# Mutating a minibinder against a Prevotella lipocalin-like protein

The target was a lipocalin-like domain-containing protein from Prevotella sp. P3-122.

Target sequence: MKKIFLLITFIVFCCTSKAGTPVLRSQLVGKWRLIDENYKDCIETWEFSEDAMTQSCEFKLINEISTYSRPYYLFTGIPSKYVPSLIGQTKSGTHIIYYAEKRKIIQYYEVMSLKNDTLTLRYYADDAIGLSAGYVVLTFLRVKE

Starting binder: MDELEKAFLKIEKEVDDFLERVEKGEKVSEEEVISLIKKIKDLYDDFPEINEIKAIRLKGMVIKIIPKVRQ

Here is the predicted structure of the unmutated complex.
């Protein structure tokens, strides 16, 4: 009892430690609308399934939609390697991981918070051009069906 | 520099040149504006691993262009 309780407590404590906010995949699943200044003319929506994430950007003036889907997995911490066997398998984490096939690099988003119907992600711009802060914060509202 | 970076810099210059022409008083057709926005969207489509900074800048280019047609 005591040793098992300590182990369970330690595991829970580790899941709530620094480097992002732990979230359950079940909390992430669904549709999320990006909040930005240009939402009227370029509406961006992200959808998470159990194993895939889909970005859609609607270009209203030309009545066209761009869609990009790729597999993802949740991971606790910043990844040092890509582990495709985790796709659809991990049920919690602090980071959303995917592989950028054309660039052959690991990409990830840090979950800063998921509270009420608001999701906040941080993307570090390791290969970005022109940002002095070195990262961008993305804020989403859940799209309720 | 890879092909995606080259394409991004090229579209950025095309948009800057377009906006400069409009700022100088040149009239532009809706067809030209739509064509430019389609080029930006094509880059967004052909650039599926576009990091969020480049995605934000591509959307920002569209936002800068749209008022020149609708206002």
């Amino acid at each position: 009892m005591k040793k098992i309780f300590l182990l369970i407590t330690f595991i829970v404590f580790c899941c709530t430690s620094k480097a992002g906010t732990p979230v359950l995949r079940s909390q992430l699943v669904g549709k999320w609308r990006l909040i930005d200044e240009n939402y009227k003319d370029c509406i961006e929506t992200w959808e998470f399934s159990e194993d895939a994430m889909t970005q859609s950007c609607e270009f209203k003036l030309i009545n066209e939609i761009s869609t990009y889907s790729r597999p993802y997995y949740l991971f606790t911490g910043i990844p040092s390697k890509y582990v495709p066997s985790l796709i659809g398998q991990t049920k919690s984490g602090t980071h959303i991981i995917y592989y950028a096939e054309k660039r052959k690099i690991i990409q990830y988003y840090e979950v800063m918070s998921l509270k009420n119907d608001t999701l906040t992600l941080r993307y570090y711009a390791d290969d970005a051009i022109g940002l002095s802060a070195g990262y961008v914060v993305l804020t989403f509202l859940r799209v309720k069906e | 520099m890879d092909e995606l970076e080259k394409a991004f810099l090229k579209i950025e210059k095309e948009v800057d040149d377009f906006l400069e022409r409009v700022e100088k008083g040149e009239k532009v057709s809706e067809e030209e504006v739509i064509s430019l926005i389609k080029k930006i969207k094509d880059l967004y489509d052909d650039f599926p691993e576009i990091n969020e900074i480049k995605a934000i800048r591509l959307k920002g280019m569209v936002i800068k262009i749209i008022p020149k047609v609708r206002q």

All structures and binding outcomes described here were computed, not measured.

## Step 1: D17E, E49P and V62A

The variant carrying D17E, E49P and V62A was predicted to bind on par with the starting design. Binder loop residue E49 had rested against target Y68, A100 and K102 and hydrogen-bonded to the backbone of E101 and K102; proline kept only Y68. In helix 3, the smaller A62 retained target F59 but lost C42, while position 17 stayed clear of the target. New contacts, including a salt bridge from binder E52 to target R70, may have offset the losses. The starting design remained the current lead.

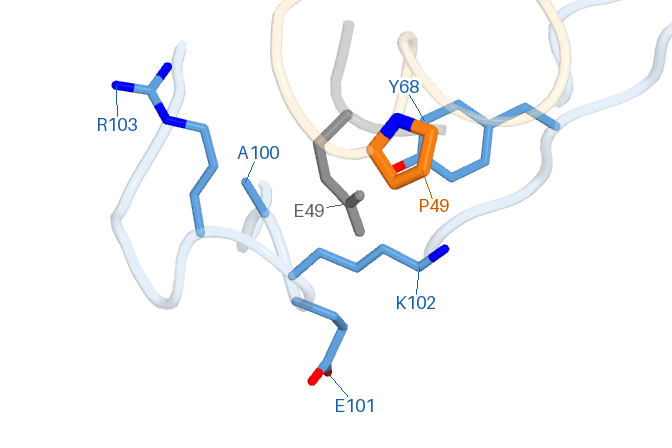
E49P near target Y68, A100, E101, K102 and R103, with the old side chain gray, the new one orange and target residues blue. Dashes in these pictures mark polar contacts in a single prediction; the description keeps to bonds found in a majority of the models.

## Step 2: F47W

F47W was a neutral change for predicted binding. Neither aromatic side chain, at the end of binder helix 2, made lasting contact with the target, so the larger ring apparently had nothing to add. It was not kept.

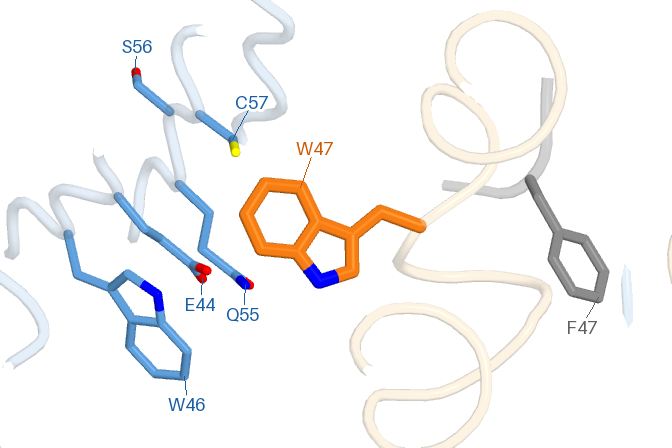
F47W near target E44, W46, Q55 and C57, with the old binder laid onto the new pose.

## Step 3: P48Y

With P48Y in the sequence, predicted affinity was essentially unchanged. The binder's loop proline had touched target Y68 and K102 and made a backbone hydrogen bond to Y68. Tyrosine lay against Y68 and Q55 and hydrogen-bonded to Q55, but neighboring binder E49 lost its bonds to the target backbone. This looked like an even exchange, and P48 stayed.

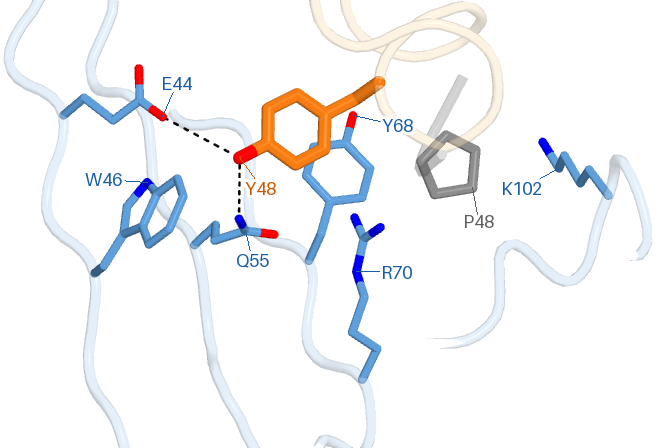
P48Y near target Q55, Y68, R70 and K102.

## Step 4: N51M

Carrying N51M, the binder was predicted to attach less firmly. N51, in the loop before helix 3, had hydrogen-bonded to target D127, whereas methionine found no regular partner. A small polar side chain may suit this turn better, whether through that bond or by shaping the loop. N51 was retained.

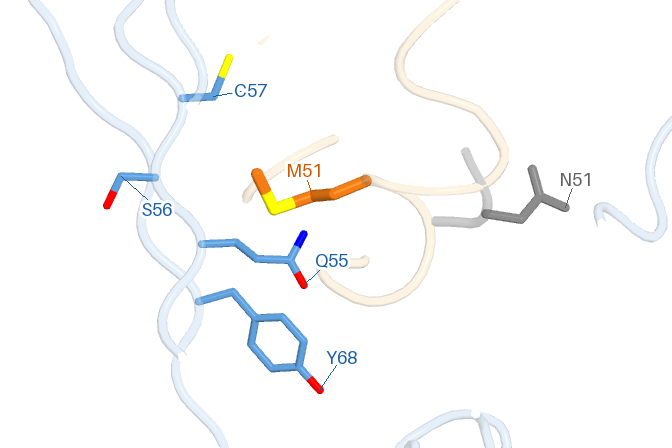
N51M near target Q55, S56, C57 and Y68, with the old binder laid onto the new pose.

## Step 5: E52Q

The modelled interaction benefited from E52Q. At the start of binder helix 3, glutamate had hydrogen-bonded to target Y109 and touched Y123 and L138, but its negative charge sat close to that of target E44. Glutamine kept Y109 and Y123 and added a hydrogen bond to target Q55.

An amide has nearly the shape of a carboxylate, but it is neutral and can donate hydrogen bonds. The gain plausibly came from relieving the repulsion while improving the polar fit. This variant became the current lead.

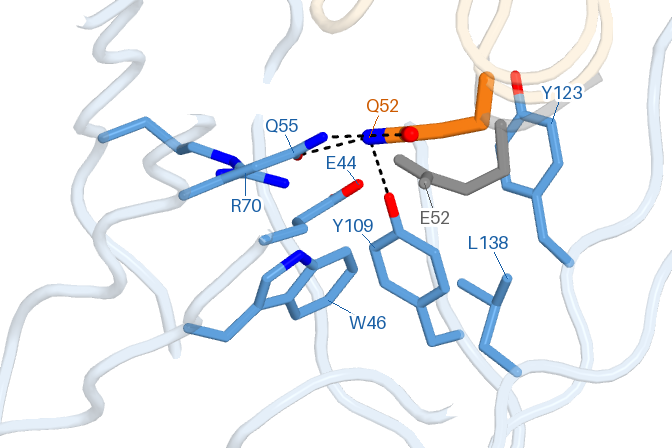
E52Q among target E44, Q55, Y109, Y123 and L138.

## Step 6: Y44R, K54S and I63M

Predicted binding of the Y44R, K54S and I63M variant was weaker than that of the current lead. In binder helix 2, Y44 had covered target C57, F59 and S66; arginine formed a salt bridge with target E44 but kept only C57 of that patch. In helix 3, K54S gave up a salt bridge to target D127, while M63 touched target N38 and Y39 as isoleucine had. Losing the ring or the lysine could have cost more than the new bridge returned. None was kept.

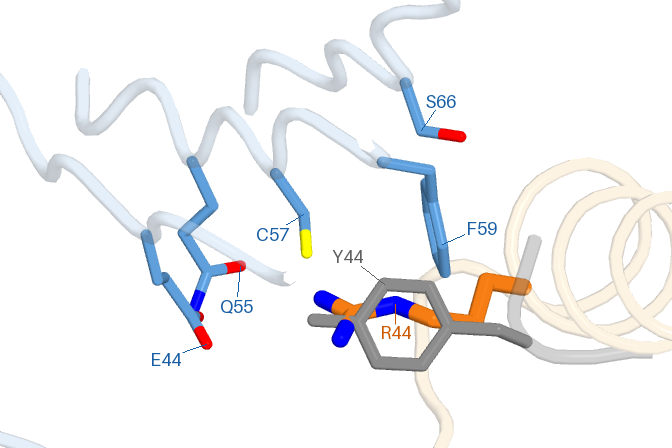
Y44R near target E44, C57, F59 and S66.

## Step 7: P67Q

P67Q was an improvement for predicted binding. The proline, late in binder helix 3, had not engaged the target, and glutamine only grazed target N38. So light a contact hardly explained the result. Proline lacks the backbone NH needed for helical hydrogen bonding, so replacing it may have steadied the helix. The variant, now carrying E52Q and P67Q, became the current lead.

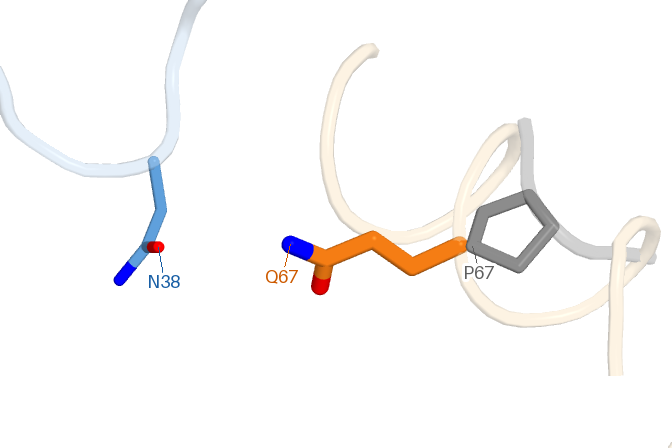
P67Q near target N38.

## Step 8: E49P

With E49P alone added to the current lead, affinity was expected to stay about the same. The binder again kept target Y68 while losing its contacts with target A100, E101 and K102, and binder D46 lost a salt bridge to K102. Those interactions seemed dispensable, perhaps because exposed polar groups are served about as well by water, or because a stiffer loop compensated. E49 stayed.

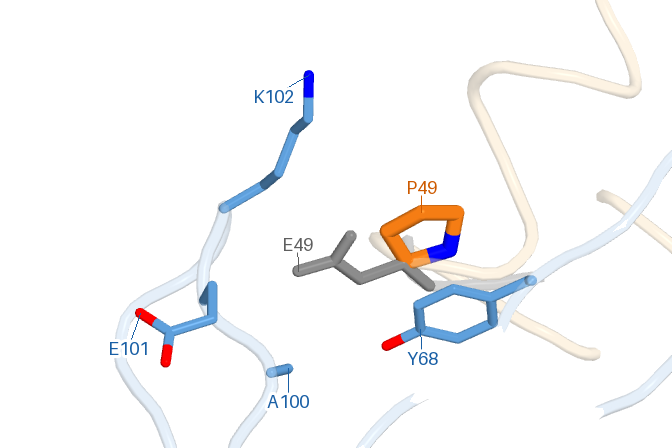
E49P near target Y68, A100, E101 and K102.

## Step 9: A55V

With A55V, the binder was predicted to hold the target less firmly. Alanine in binder helix 3 had made no persistent target contact, and valine just brushed target E44. A branched nonpolar group offers little to a carboxylate, and valine favors helices less than alanine does. Either could have mattered, since contacts elsewhere showed both gains and losses. A55 was retained.

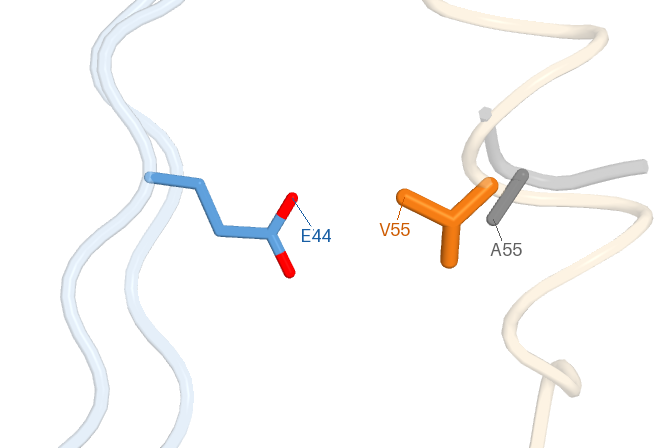
A55V near target E44.

## Step 10: G60I

The predicted interaction was largely unaffected by G60I. Neither residue at this position in binder helix 3 engaged the target consistently, so the added hydrophobic bulk apparently found no surface to cover. The current lead was unchanged.

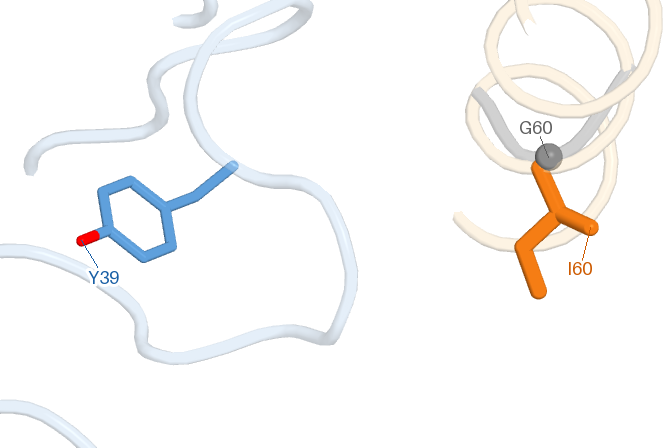
G60I near target Y39.

## Step 11: D45E

Binding of the D45E variant was computed to be far weaker than that of the current lead. Aspartate in binder helix 2 had hydrogen-bonded to target S66. Glutamate kept that bond and also pressed against S66, while binder K41 lost its contact with the same serine. The extra methylene may have crowded a closely fitted spot, although these small contact changes did not account for so large a drop. D45 stayed.

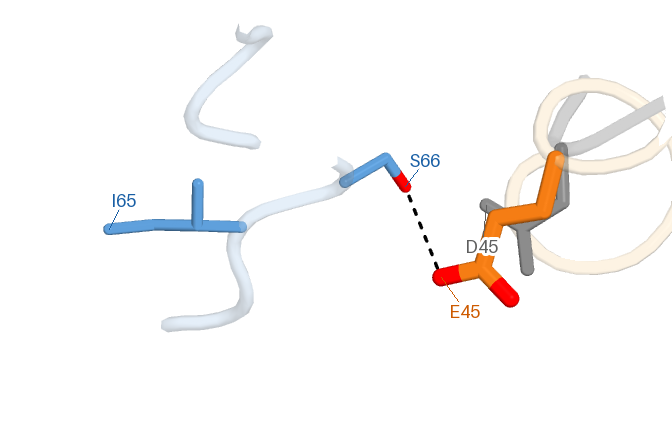
D45E beside target I65 and S66.

## Step 12: I37V, P48L and E49P

Together, I37V, P48L and E49P were neutral for predicted binding. In binder helix 2, V37 touched target L61 as well as I62. L48 kept target Y68, reached Q55 and made a backbone hydrogen bond to target R70, while P49 again retained only Y68. This part of the binder loop seemed able to lie against the target in several comparable ways. The set was not adopted.

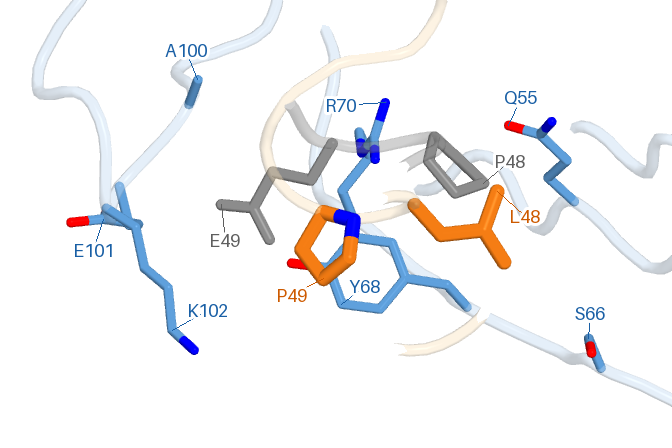
E49P and P48L near target Q55, Y68, R70 and K102.

## Step 13: Y44W

Once Y44W was in the sequence, predicted affinity was lower. Tryptophan met the same target residues as the binder's tyrosine, namely C57, F59 and S66, and hydrogen bonds even appeared elsewhere. The contacts therefore did not explain the loss. The site may prefer tyrosine's size and shape, with an aromatic ring alone being insufficient. Y44 was retained.

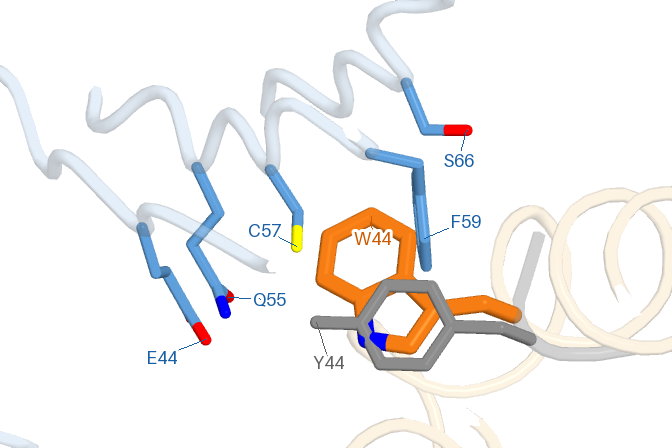
Y44W against target C57, F59 and S66.

## Step 14: Y44V, I50L and R70E

Carrying Y44V, I50L and R70E, the binder was predicted to attach far less firmly. V44 lost target C57 and only skimmed F59 and S66. In the binder loop, L50 lacked the backbone hydrogen bond that I50 had made to target R103. Near the end of helix 3, reversing the charge of binder R70 removed its salt bridge to target D41. Each loss could have contributed, and all of the mutations were dropped.

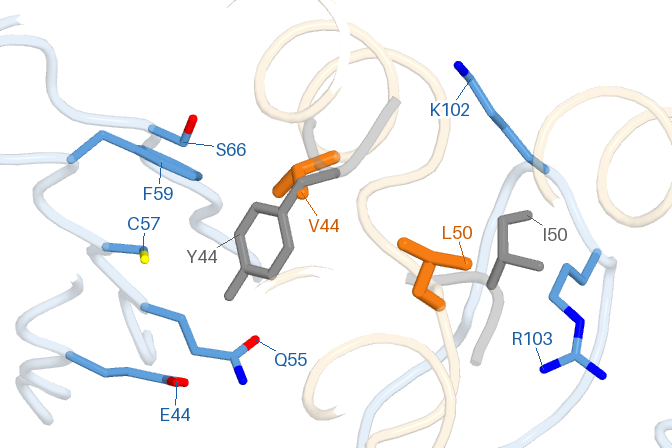
Y44V and I50L near target C57, F59, S66, K102 and R103.

## Step 15: I37V

The modelled interaction was essentially unaffected by I37V alone. The binder's isoleucine had touched target I62, and valine touched both L61 and I62. Either branched hydrophobic side chain seemed to suit this nonpolar patch, and the current lead stood.

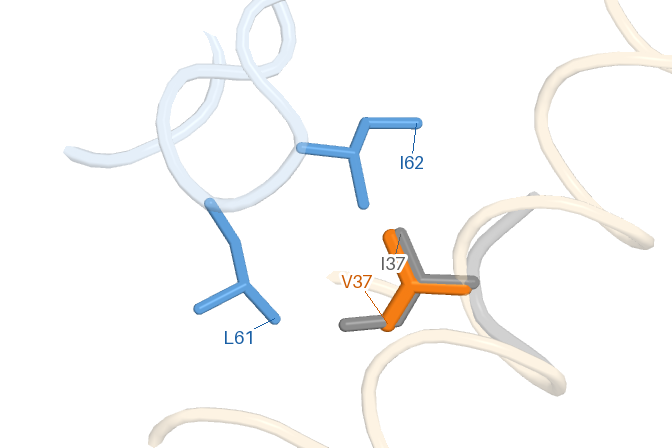
I37V against target L61 and I62.

## Step 16: E5D, I37V and I56S

The variant with E5D, I37V and I56S was predicted to bind more strongly than the current lead. In binder helix 1, E5 had made no lasting target contact, whereas D5 formed a salt bridge with target R103, despite lying near the like-charged target D127. Binder D2 also paired with R103. V37 again met target L61 and I62. In helix 3, I56 had rested on target V136, and serine only grazed V136 and L138.

Because I37V alone had been neutral, the gain probably involved the other mutations. Better charge pairing at R103 or reduced bulk at binder position 56 could have helped, but their effects were not separated. All three were carried into the new current lead.

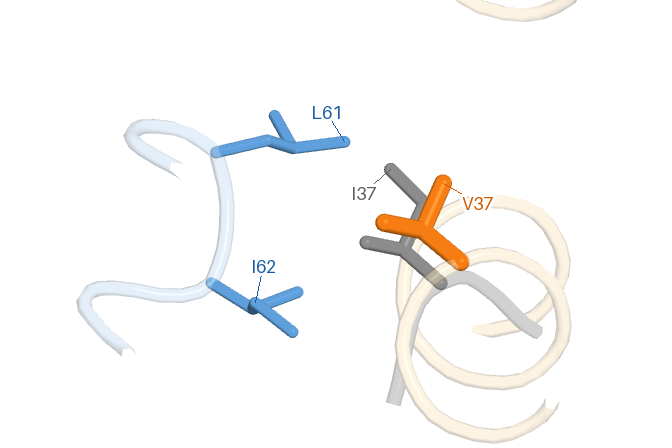
I37V, one of this step's mutations, against target L61 and I62.

## Step 17: Y44I, D45F and N51Y

Introduced together, Y44I, D45F and N51Y were a large setback for predicted binding. Binder Y44 had covered target C57, F59 and S66, D45 had hydrogen-bonded to S66, and N51 had lightly touched target Y123 and A125. The variant could not be placed reliably on the target, so its contacts could not be interpreted. Each position had already proved sensitive to a single mutation, but none could be singled out here. The set was discarded.

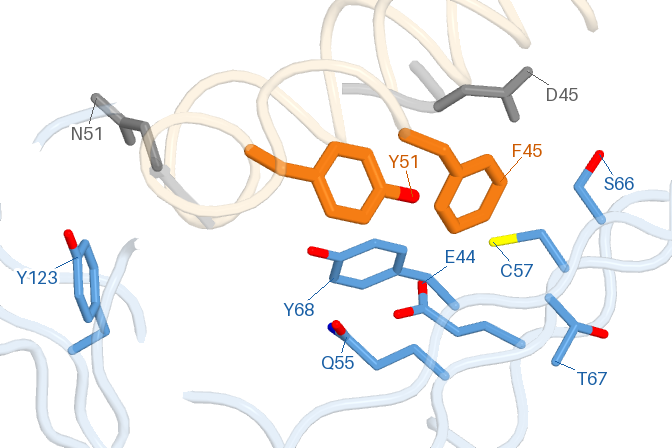
D45F and N51Y near target Q55, S66, Y68 and Y123, in an uncertain pose.

## Step 18: M1D, E49K and R70K

With M1D, E49K and R70K in place, predicted affinity was lower. Binder K49 kept only target Y68, losing the glutamate's hydrogen bonds and its salt bridge to target K102. Binder K70 preserved the bridge to target D41. At the binder's N-terminus, D1 made a glancing contact with target R103, while D2 and D5 lost their bridges to it.

Proline at position 49 had shed similar contacts without a predicted penalty. Placing a positive charge near target K102, or disturbing the pairing at R103, was thus a likelier cause. None of these mutations was kept.

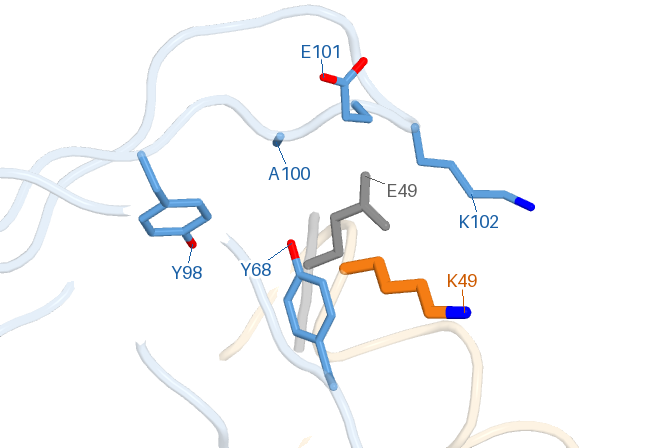
E49K near target Y68, Y98, A100, E101 and K102.

## Step 19: I53V

Carrying I53V, the binder was expected to attach with about equal firmness. In binder helix 3, isoleucine had lain against target Y123, A125, G134, Y135 and V136. Valine kept all but G134, apparently enough to cover this largely nonpolar surface. I53 stayed.

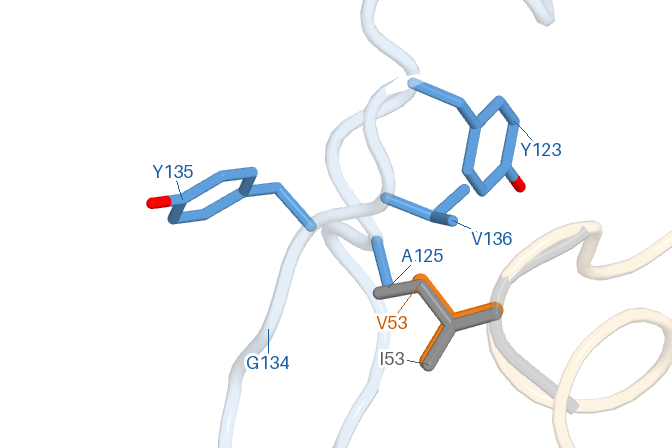
I53V against target Y123, A125, G134, Y135 and V136.

## The final design

The best design was the lead from step 16, carrying E5D, I37V, E52Q, I56S and P67Q. It was predicted to bind far better than the starting binder, with a confidently modelled interface in which binder Q67 hydrogen-bonded to target N38.

Final binder: MDELDKAFLKIEKEVDDFLERVEKGEKVSEEEVISLVKKIKDLYDDFPEINQIKASRLKGMVIKIIQKVRQ

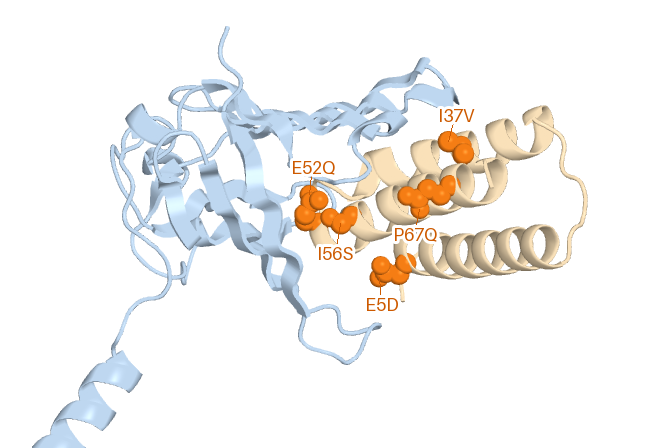
The final complex, with the target pale blue, the binder pale orange and side chains that differ from the start as orange spheres.

## What this target wants from a binder

The predictions favored a close fit between binder helix 2 and the target strands, with tyrosine at position 44 over target C57, F59 and S66 and aspartate at 45 bonded to S66. Even the conservative Y44W and D45E weakened predicted binding, the latter sharply. Isoleucine or valine served at binder 37, against target L61 and I62, and at 53, against target Y123, A125 and V136.

Near target E44, the predictions favored neutral glutamine at binder 52, hydrogen-bonded to target Q55 and Y109. They also preferred asparagine to methionine at binder 51, alanine to valine at 55, and glutamine to proline at 67. Serine at 56 was supported only in combination.

Complementary charges surrounded these contacts. Binder D2 and D5 paired with target R103, while binder K41 paired with target E64, K54 with D127, K59 with D36 and E44, and R70 with D41. These pairs were not tested individually, but seemed worth preserving. Binder positions 47, 48 and 60 tolerated larger side chains without predicted gain, and 49 tolerated proline.

The changes to avoid were replacing binder Y44 or D45, adding bulk at 51 or 55, and restoring the acid at 52. More tentatively, the predictions also disfavored lysine at binder 49, beside target K102, and glutamate at binder 70, beside target D41.